# A helical minibinder against ribonuclease VapC

The target was a gammaproteobacterial VapC, a member of a ribonuclease family known from bacterial toxin–antitoxin systems.

Target sequence: MLVDTDVLIWSFRGRESARAAIDEASPVALSIITYMELVQGVHNKVELQRLRASIRTQDWQIAGLTEEVGARATTYVEAYALSDGLGLADALIAATATLRGDALLTGNTRHYRCIPGLVLVSYVPD

Starting binder, 83 residues: GIKKKVEEIKDAFKAKDYPTLFKLSRELLADLKAASSSSSSSAARDLMTATAALVLYGEDDDDVDEDDIKELFEDFWSAAKKF

A model of the two together, with the target as the first chain:
């Protein structure tokens, strides 16, 4: 299952319900877009090493940006940016999920509802 | 065993012997991975993650910052006490 940025942020902040949701999503992948967003959110070298250590020890796969992901994300932006306000990061994450045949675990299901064929699994912080 | 390596890592940290601390952390991470299963406890995963953070910090060529190492060691020690 592909895991969205917001769920991973909750997990790193110690929210047990987010950790449980990620465990249930195994085998876990995240988009390289999500990884870059997490890196942008760290404040120092220690936080970066904690992030890298978490990914390494849990064997989470980082899914890269392929030509196919770029092409599909472009199609999504062309179709839904004006009508639904679909953002660039969300389009790339959605394209990664649909090309892999993965459901997307997210707390921001409204961001992705416009994407045809994308299966969403909702995370609600407790 | 794992408990002995945890104590050796603590001793290396107290002695400020960071090359030894990083070497022992690599050894402990290997031991934890060998002992782990898909049903590993949250405490075991927290210890693995804290140990991996020490290993990754030591792979950097930059000078050791004592505040960084103290913070990473505190994570390690907290996880080891729960394990």
């Amino acid at each position: 299952m592909l895991v969205d940025t917001d769920v991973l942020i909750w997990s790193f902040r110690g929210r047990e319900s987010a950790r449980a949701a990620i465990d249930e999503a195994s085998p876990v992948a995240l988009s390289i877009i999500t990884y870059m967003e997490l890196v942008q959110g760290v404040h120092n070298k220690v936080e970066l090493q904690r992030l890298r250590a978490s990914i390494r020890t849990q064997d989470w796969q980082i899914a890269g940006l392929t030509e196919e992901v770029g092409a599909r994300a472009t199609t999504y932006v062309e179709a839904y940016a004006l009508s639904d306000g679909l953002g660039l990061a969300d389009a790339l994450i959605a394209a990664t999920a649909t090309l892999r045949g993965d459901a997307l675990l997210t707390g921001n299901t409204r961001h992705y509802r416009c994407i045809p064929g994308l299966v969403l699994v909702s995370y609600v912080p407790d | 065993g794992i408990k002995k390596k945890v104590e050796e890592i603590k001793d290396a940290f107290k002695a400020k012997d960071y090359p030894t601390l990083f070497k022992l952390s690599r050894e402990l991470l290997a031991d934890l991975k060998a002992a782990s299963s898909s049903s590993s406890s949250s405490a075991a995963r927290d210890l693995m993650t804290a140990t991996a953070a020490l290993v990754l910090y030591g792979e950097d060529d930059d000078d050791v910052d004592e505040d960084d190492i103290k913070e990473l060691f505190e994570d390690f020690w907290s996880a080891a006490k729960k394990f």

The site lay along the target helix from K45 to T57, where nonpolar V46 and A53 sat among polar residues and the positive charges of K45, R50, R52 and R56. The binder faced it with helices 3 and 4 and the loop between them.

Each variant was compared with the parent sequence, the best design up to that point. The structures and binding effects were all computed, so they are plausible estimates rather than measurements.

## Helix 3 and its flanking contacts

The first variant combined K33R, L56A, D62T and D68P. Binder K33 had grazed target R56, L56 had rested against target R52, A53 and R56, D62 had paired with target K45, and D68 had touched target V46. The swaps were predicted to weaken binding greatly. No reliable binding geometry emerged, perhaps because of lost leucine packing or a proline in helix 4, though no swap could be singled out.

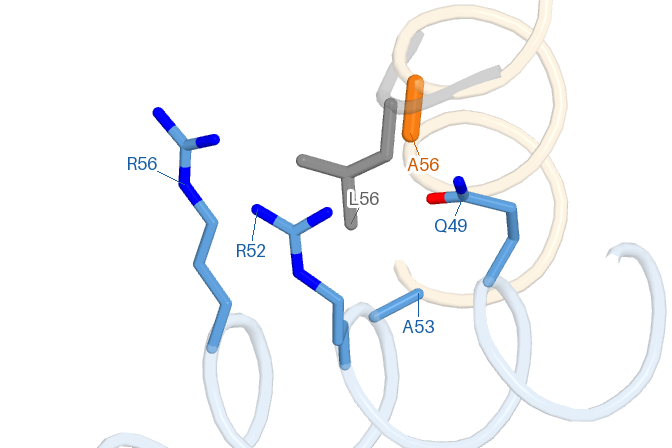
Binder swap L56A is shown near target Q49, R52, A53 and R56, with the old side chain gray, the new one orange and target residues blue. Throughout, dashed lines are the polar contacts of just the one model drawn; some don't hold up in repeat predictions, and the text doesn't count them.

Y57A removed a helix 3 ring that had lain against target K45 and Q49. Predicted binding weakened. The alanine hardly reached Q49, and binder D60 lost its salt bridge to target K45 while binder T49 lost its hydrogen bond to target T57. New polar contacts with target E16 and R19 apparently did not compensate.

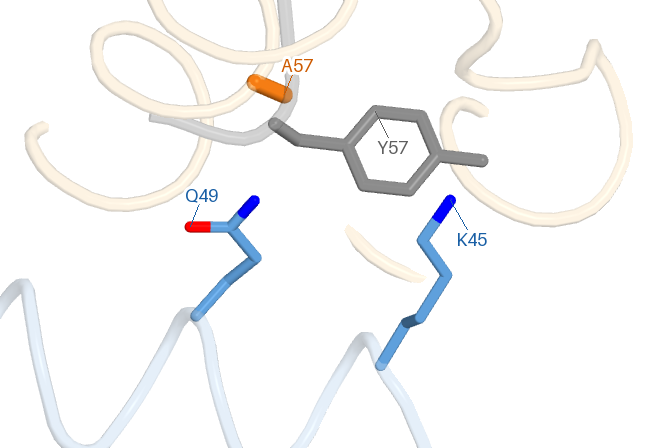
Binder swap Y57A is shown beside target K45 and Q49.

R45S, Y57N, E59Y and D68S came together. Binder R45 had formed a salt bridge with target D23 and E59 had skimmed target R56, while Y57 and D68 had covered target K45, Q49 and V46. Binding was expected to be much weaker, and the binder could not be placed with confidence. Losing the ring at position 57 plausibly contributed, given the result for Y57A.

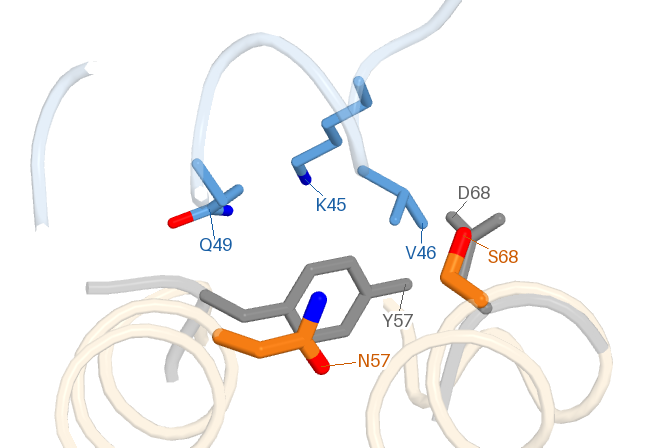
Binder swaps Y57N and D68S appear with target K45, V46 and Q49.

Another variant carried T49Y, V55Q, D68G and E71V. Binder T49 had touched target A53, S54 and T57, whereas V55 had no lasting partner. D68 and E71 had met target V46, and E71 had also paired with target R50. The prediction was a large weakening of binding, with no dependable complex. Tyrosine may have been too bulky for the threonine's place, but the other swaps could also have been responsible.

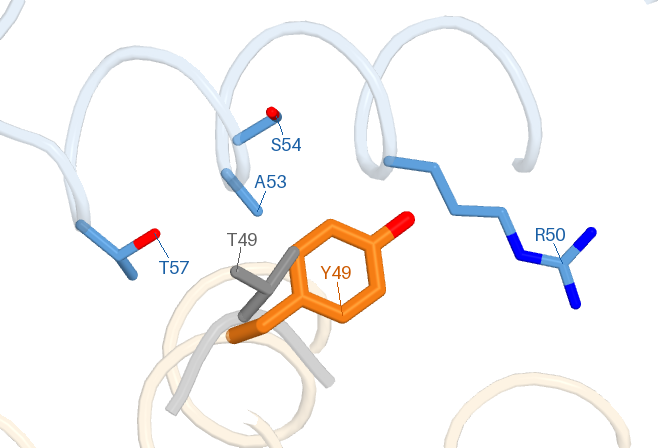
Binder swap T49Y is drawn among target R50, A53, S54 and T57.

R45H, L56F, Y57F and D75E altered the binder's salt bridges to target D23 (from R45) and R50 (from D75), along with the leucine and tyrosine lying on the target helix. This set was predicted to weaken binding. Binder E75 kept the bridge to R50 and F56 added target Q49, but H45 lost target D23 and F57 lost target K45. The similar side chains may have fitted less exactly, although their effects could not be separated.

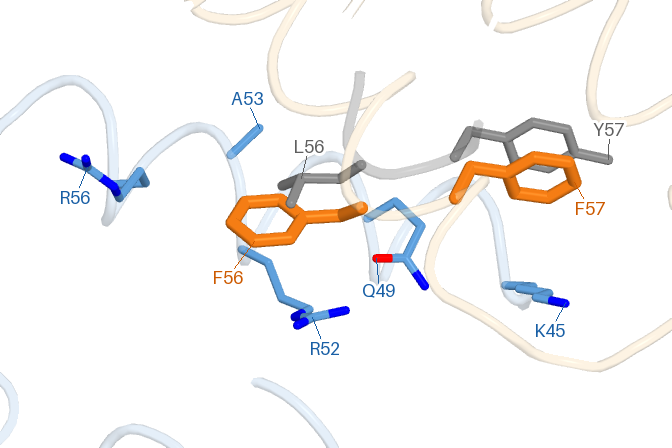
Binder swaps L56F and Y57F face target K45, Q49, R52, A53 and R56.

L56V shortened the leucine that had spanned target R52, A53 and R56. Modelled binding became weaker. Valine no longer reached R56, and binder D60 switched its salt bridge from target K45 to R52. Leucine's length and shape probably suited this surface, where arginine stems offer nonpolar contact.

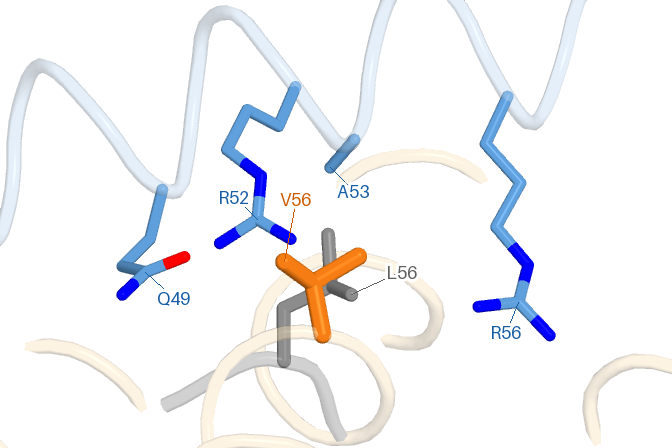
Binder swap L56V is shown against target Q49, R52, A53 and R56.

L56S changed the same leucine, alongside D60Q, D68Y and E71G. Those acidic binder residues had contacted target K45, V46, and both V46 and R50, respectively. Together the swaps were predicted to weaken binding sharply, leaving no credible docked arrangement. Removing nonpolar packing and complementary charge at once was a likely cause.

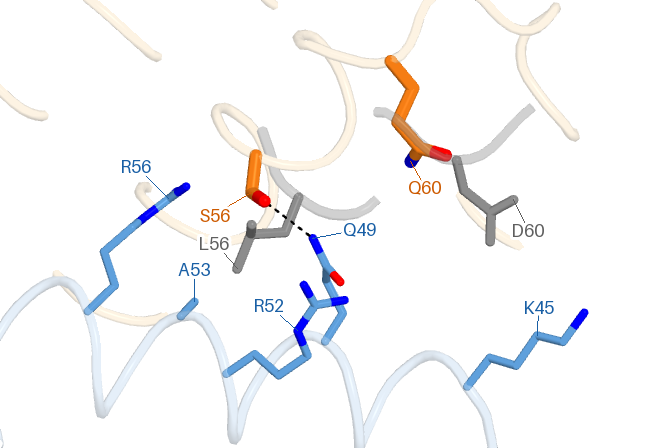
Binder swaps L56S and D60Q appear with target K45, Q49, R52, A53 and R56.

## The surface around target A53 and R56

A53D replaced a binder alanine that had only brushed target Q49, R50 and A53. This single swap was enough to weaken predicted binding severely. No trustworthy complex was found. The alanine probably sat where the helices approached closely, with little room for a larger group or for water around a charge.

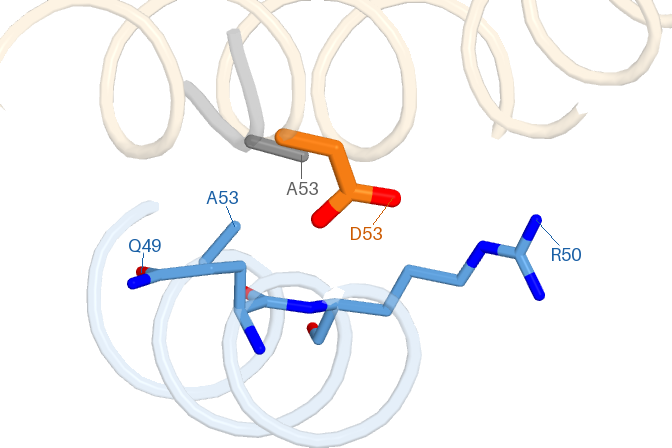
Binder swap A53D is shown opposite target Q49, R50 and A53.

R45N, M48H, Y57Q and E59Y ran along helix 3. In that order, the old residues had paired with target D23, leaned on target T57, covered target K45 and Q49, and grazed target R56. Computed binding weakened greatly, and the binder's position became uncertain. The missing ring at position 57 was again one suspect among several.

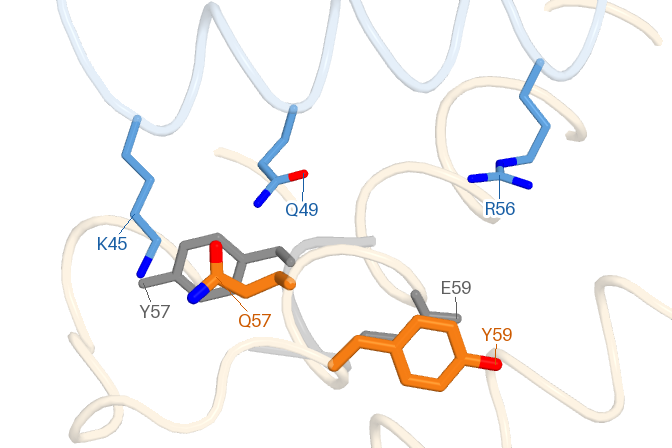
Binder swaps Y57Q and E59Y are drawn with target K45, Q49 and R56.

A52E lengthened a binder residue that had rested on target A53. It was predicted to strengthen binding and became part of the parent sequence. Glutamate kept that contact, lay along target R56 and formed a salt bridge with it. Both the added packing and the charge pairing may have helped.

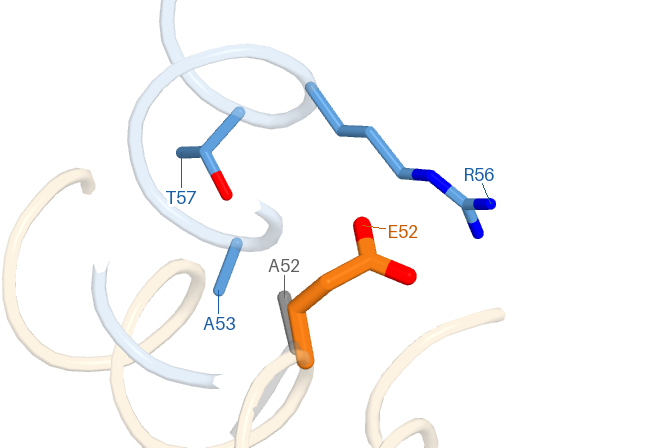
Binder swap A52E is shown beside target A53, R56 and T57.

## The rim and the helix 3 face

S42R changed a helix 3 serine with no persistent target contact. Predicted binding stayed about the same, and the swap was not kept. Arginine formed salt bridges with target E16 and D23 but also lay against target R19, whose like charge may have offset the gain.

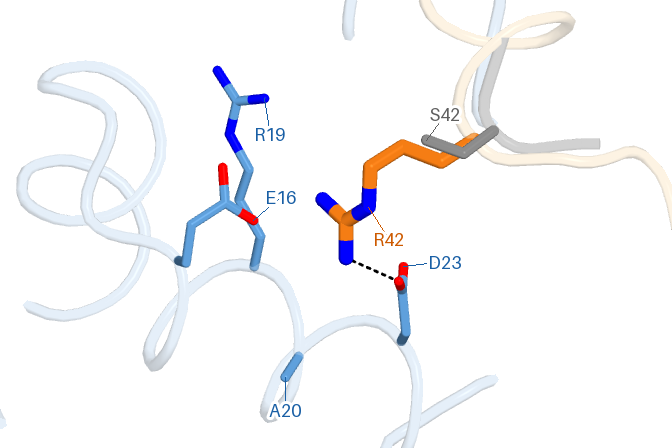
Binder swap S42R appears near target E16, R19, A20 and D23.

K81Q replaced a helix 4 lysine that had no regular partner on the target. It made no appreciable difference to expected binding, so K81 stayed. Glutamine likewise found no partner, presumably because the position lay outside the interface.

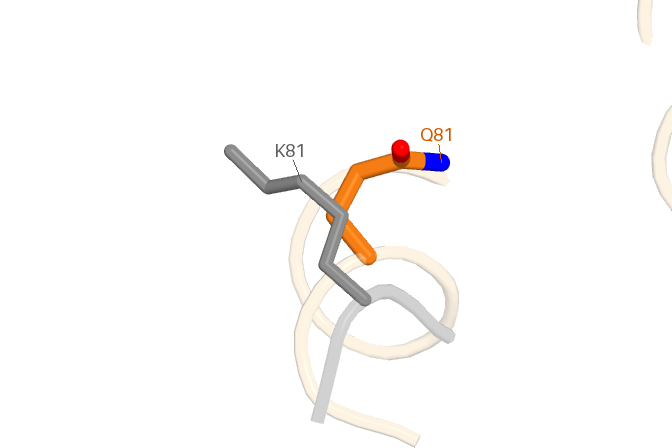
Binder swap K81Q is shown with no target residue close enough to draw.

M48L exchanged the binder methionine resting on target T57. The model left binding essentially unchanged, and the parent sequence kept methionine. Leucine also touched T57, as binder E52 now did, suggesting that either nonpolar side chain could serve.

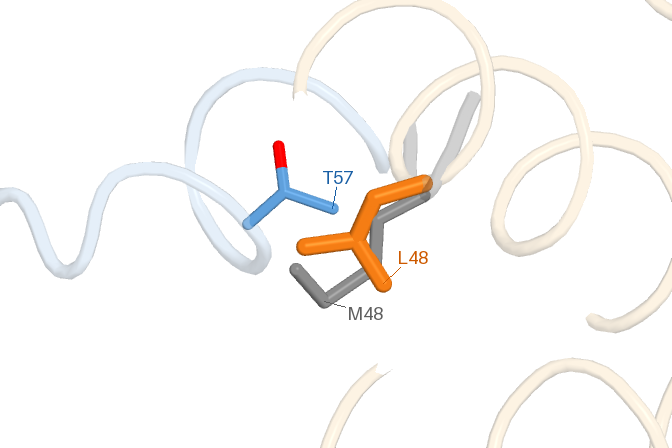
Binder swap M48L is drawn next to target T57.

E52R, A53V, D60Q and L72V were made together. Binder E52 had paired with target R56, binder A53 had lightly met the target helix, D60 had hydrogen-bonded to target Q49 in this parent sequence, and L72 had touched target V46. A large loss of binding strength was predicted, with no well-defined complex. Repulsion between binder R52 and target R56 was a possible cause, as was crowding at binder position 53.

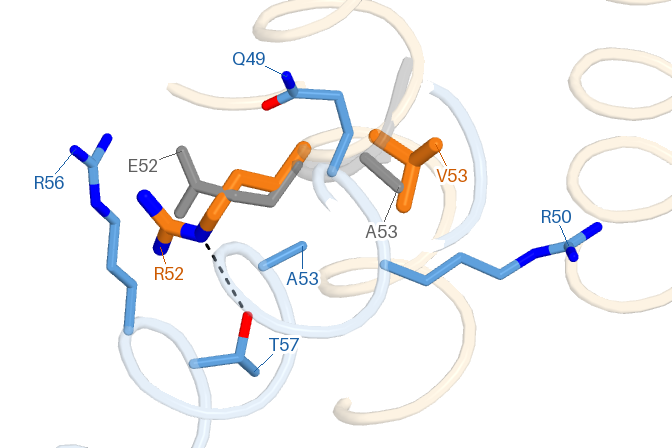
Binder swaps E52R and A53V face target Q49, R50, A53, R56 and T57.

R45N, now on its own, replaced the binder arginine paired with target D23. Binding was predicted to hold roughly steady, and the swap was not carried forward. Asparagine merely brushed target T57, so the salt bridge had probably contributed little, as is common for charge pairs exposed to water.

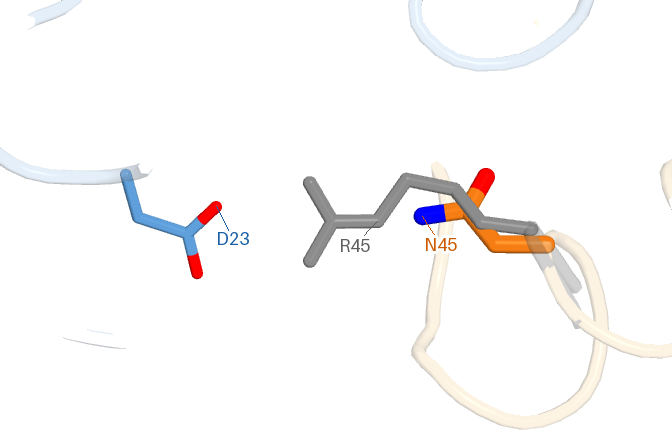
Binder swap R45N is shown with target D23.

## Across helices 3 and 4

The next variant combined S40T, M48L, E52W and E71A. Binder S40, in a loop, had no stable contact, and M48 had touched target T57. E52 had engaged target A53 and R56, and E71 had engaged target V46 and R50. The combination was predicted to strengthen binding, and all four swaps entered the parent sequence.

Binder W52 lay against target A53 and R56, L48 kept target T57, A71 kept target V46, and T40 remained free. The salt bridges from binder positions 45, 52 and 71 disappeared. Tryptophan's broad ring, well suited to lying against arginine, may have outweighed those losses. However, only M48L had been tried alone, with little effect, so the gain belonged to the set.

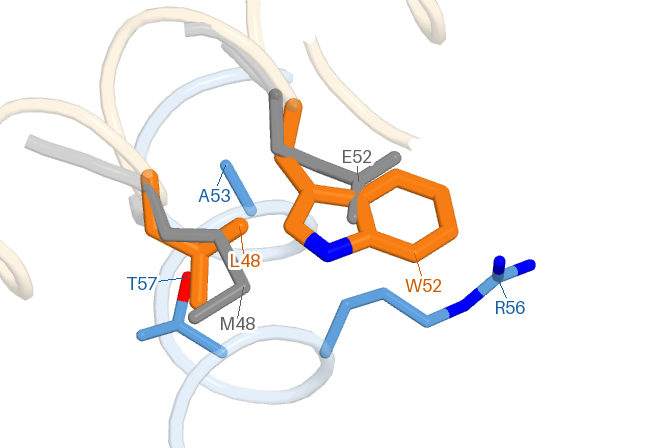
Binder swaps E52W and M48L appear beside target A53, R56 and T57.

A53L enlarged the binder alanine that lightly touched target Q49 and A53. Predicted binding weakened drastically, and no convincing placement remained. Since charged aspartate and nonpolar leucine had fared alike, size was the likeliest constraint.

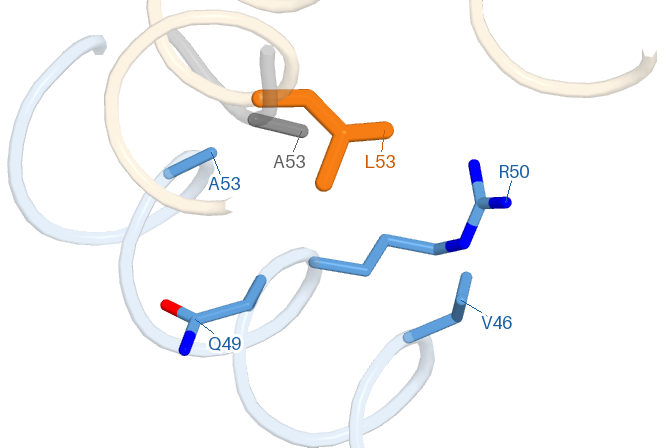
Binder swap A53L is drawn among target V46, Q49, R50 and A53.

L72F put a ring in place of the helix 4 leucine that had rested on target V46. The swap was predicted to weaken binding. Phenylalanine kept V46 and also reached target Q49, so the contacts did not explain the loss.

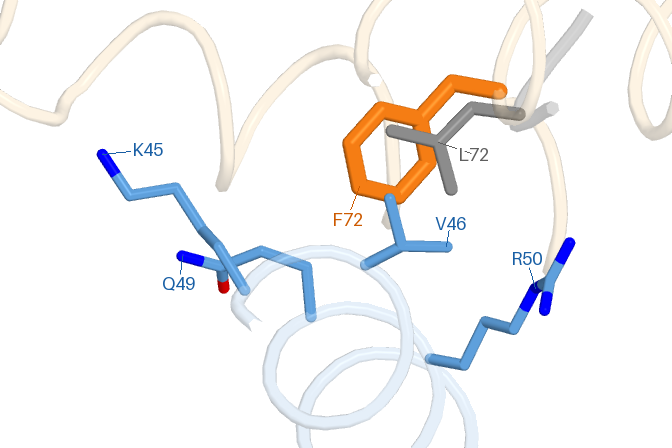
Binder swap L72F is shown near target K45, V46, Q49 and R50.

## The interface as a whole

The best design carried S40T, M48L, A52W and E71A relative to the start, with position 52 having passed through glutamate. It was predicted to bind far more strongly than the starting design, and its interface was modelled with confidence.

Final sequence: GIKKKVEEIKDAFKAKDYPTLFKLSRELLADLKAASSSSTSSAARDLLTATWALVLYGEDDDDVDEDDIKALFEDFWSAAKKF

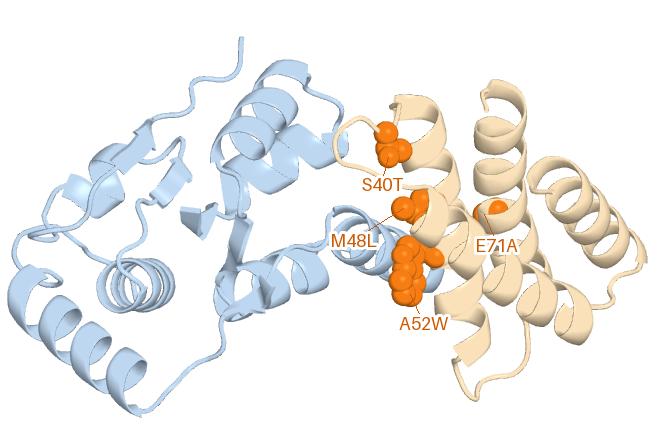
The whole final complex is shown with the target pale blue, the binder pale orange and the side chains that differ from the start as orange spheres.

The predictions favored a binder whose helix 3 fitted closely against the target helix. That meant a small alanine at binder position 53, leucine at 56 against target R52 and A53, and tyrosine at 57 against target Q49. Binder position 52 did best with a side chain able to reach target R56, either glutamate or, in the best combination, tryptophan. Beside target T57, binder T49 supplied a hydrogen bond, and position 48 accepted methionine or leucine.

Around this core, the favored design covered target V46 with binder D68, A71 and L72. It met target K45 with D60 and D62, and target R50 with D75, although none of these acidic residues was tested alone. Adding or removing salt bridges at binder positions 42 and 45 mattered little. The predictions argued against enlarging binder A53, shortening L56, stripping the ring from Y57 or putting phenylalanine at 72, and more tentatively against a positive charge at 52.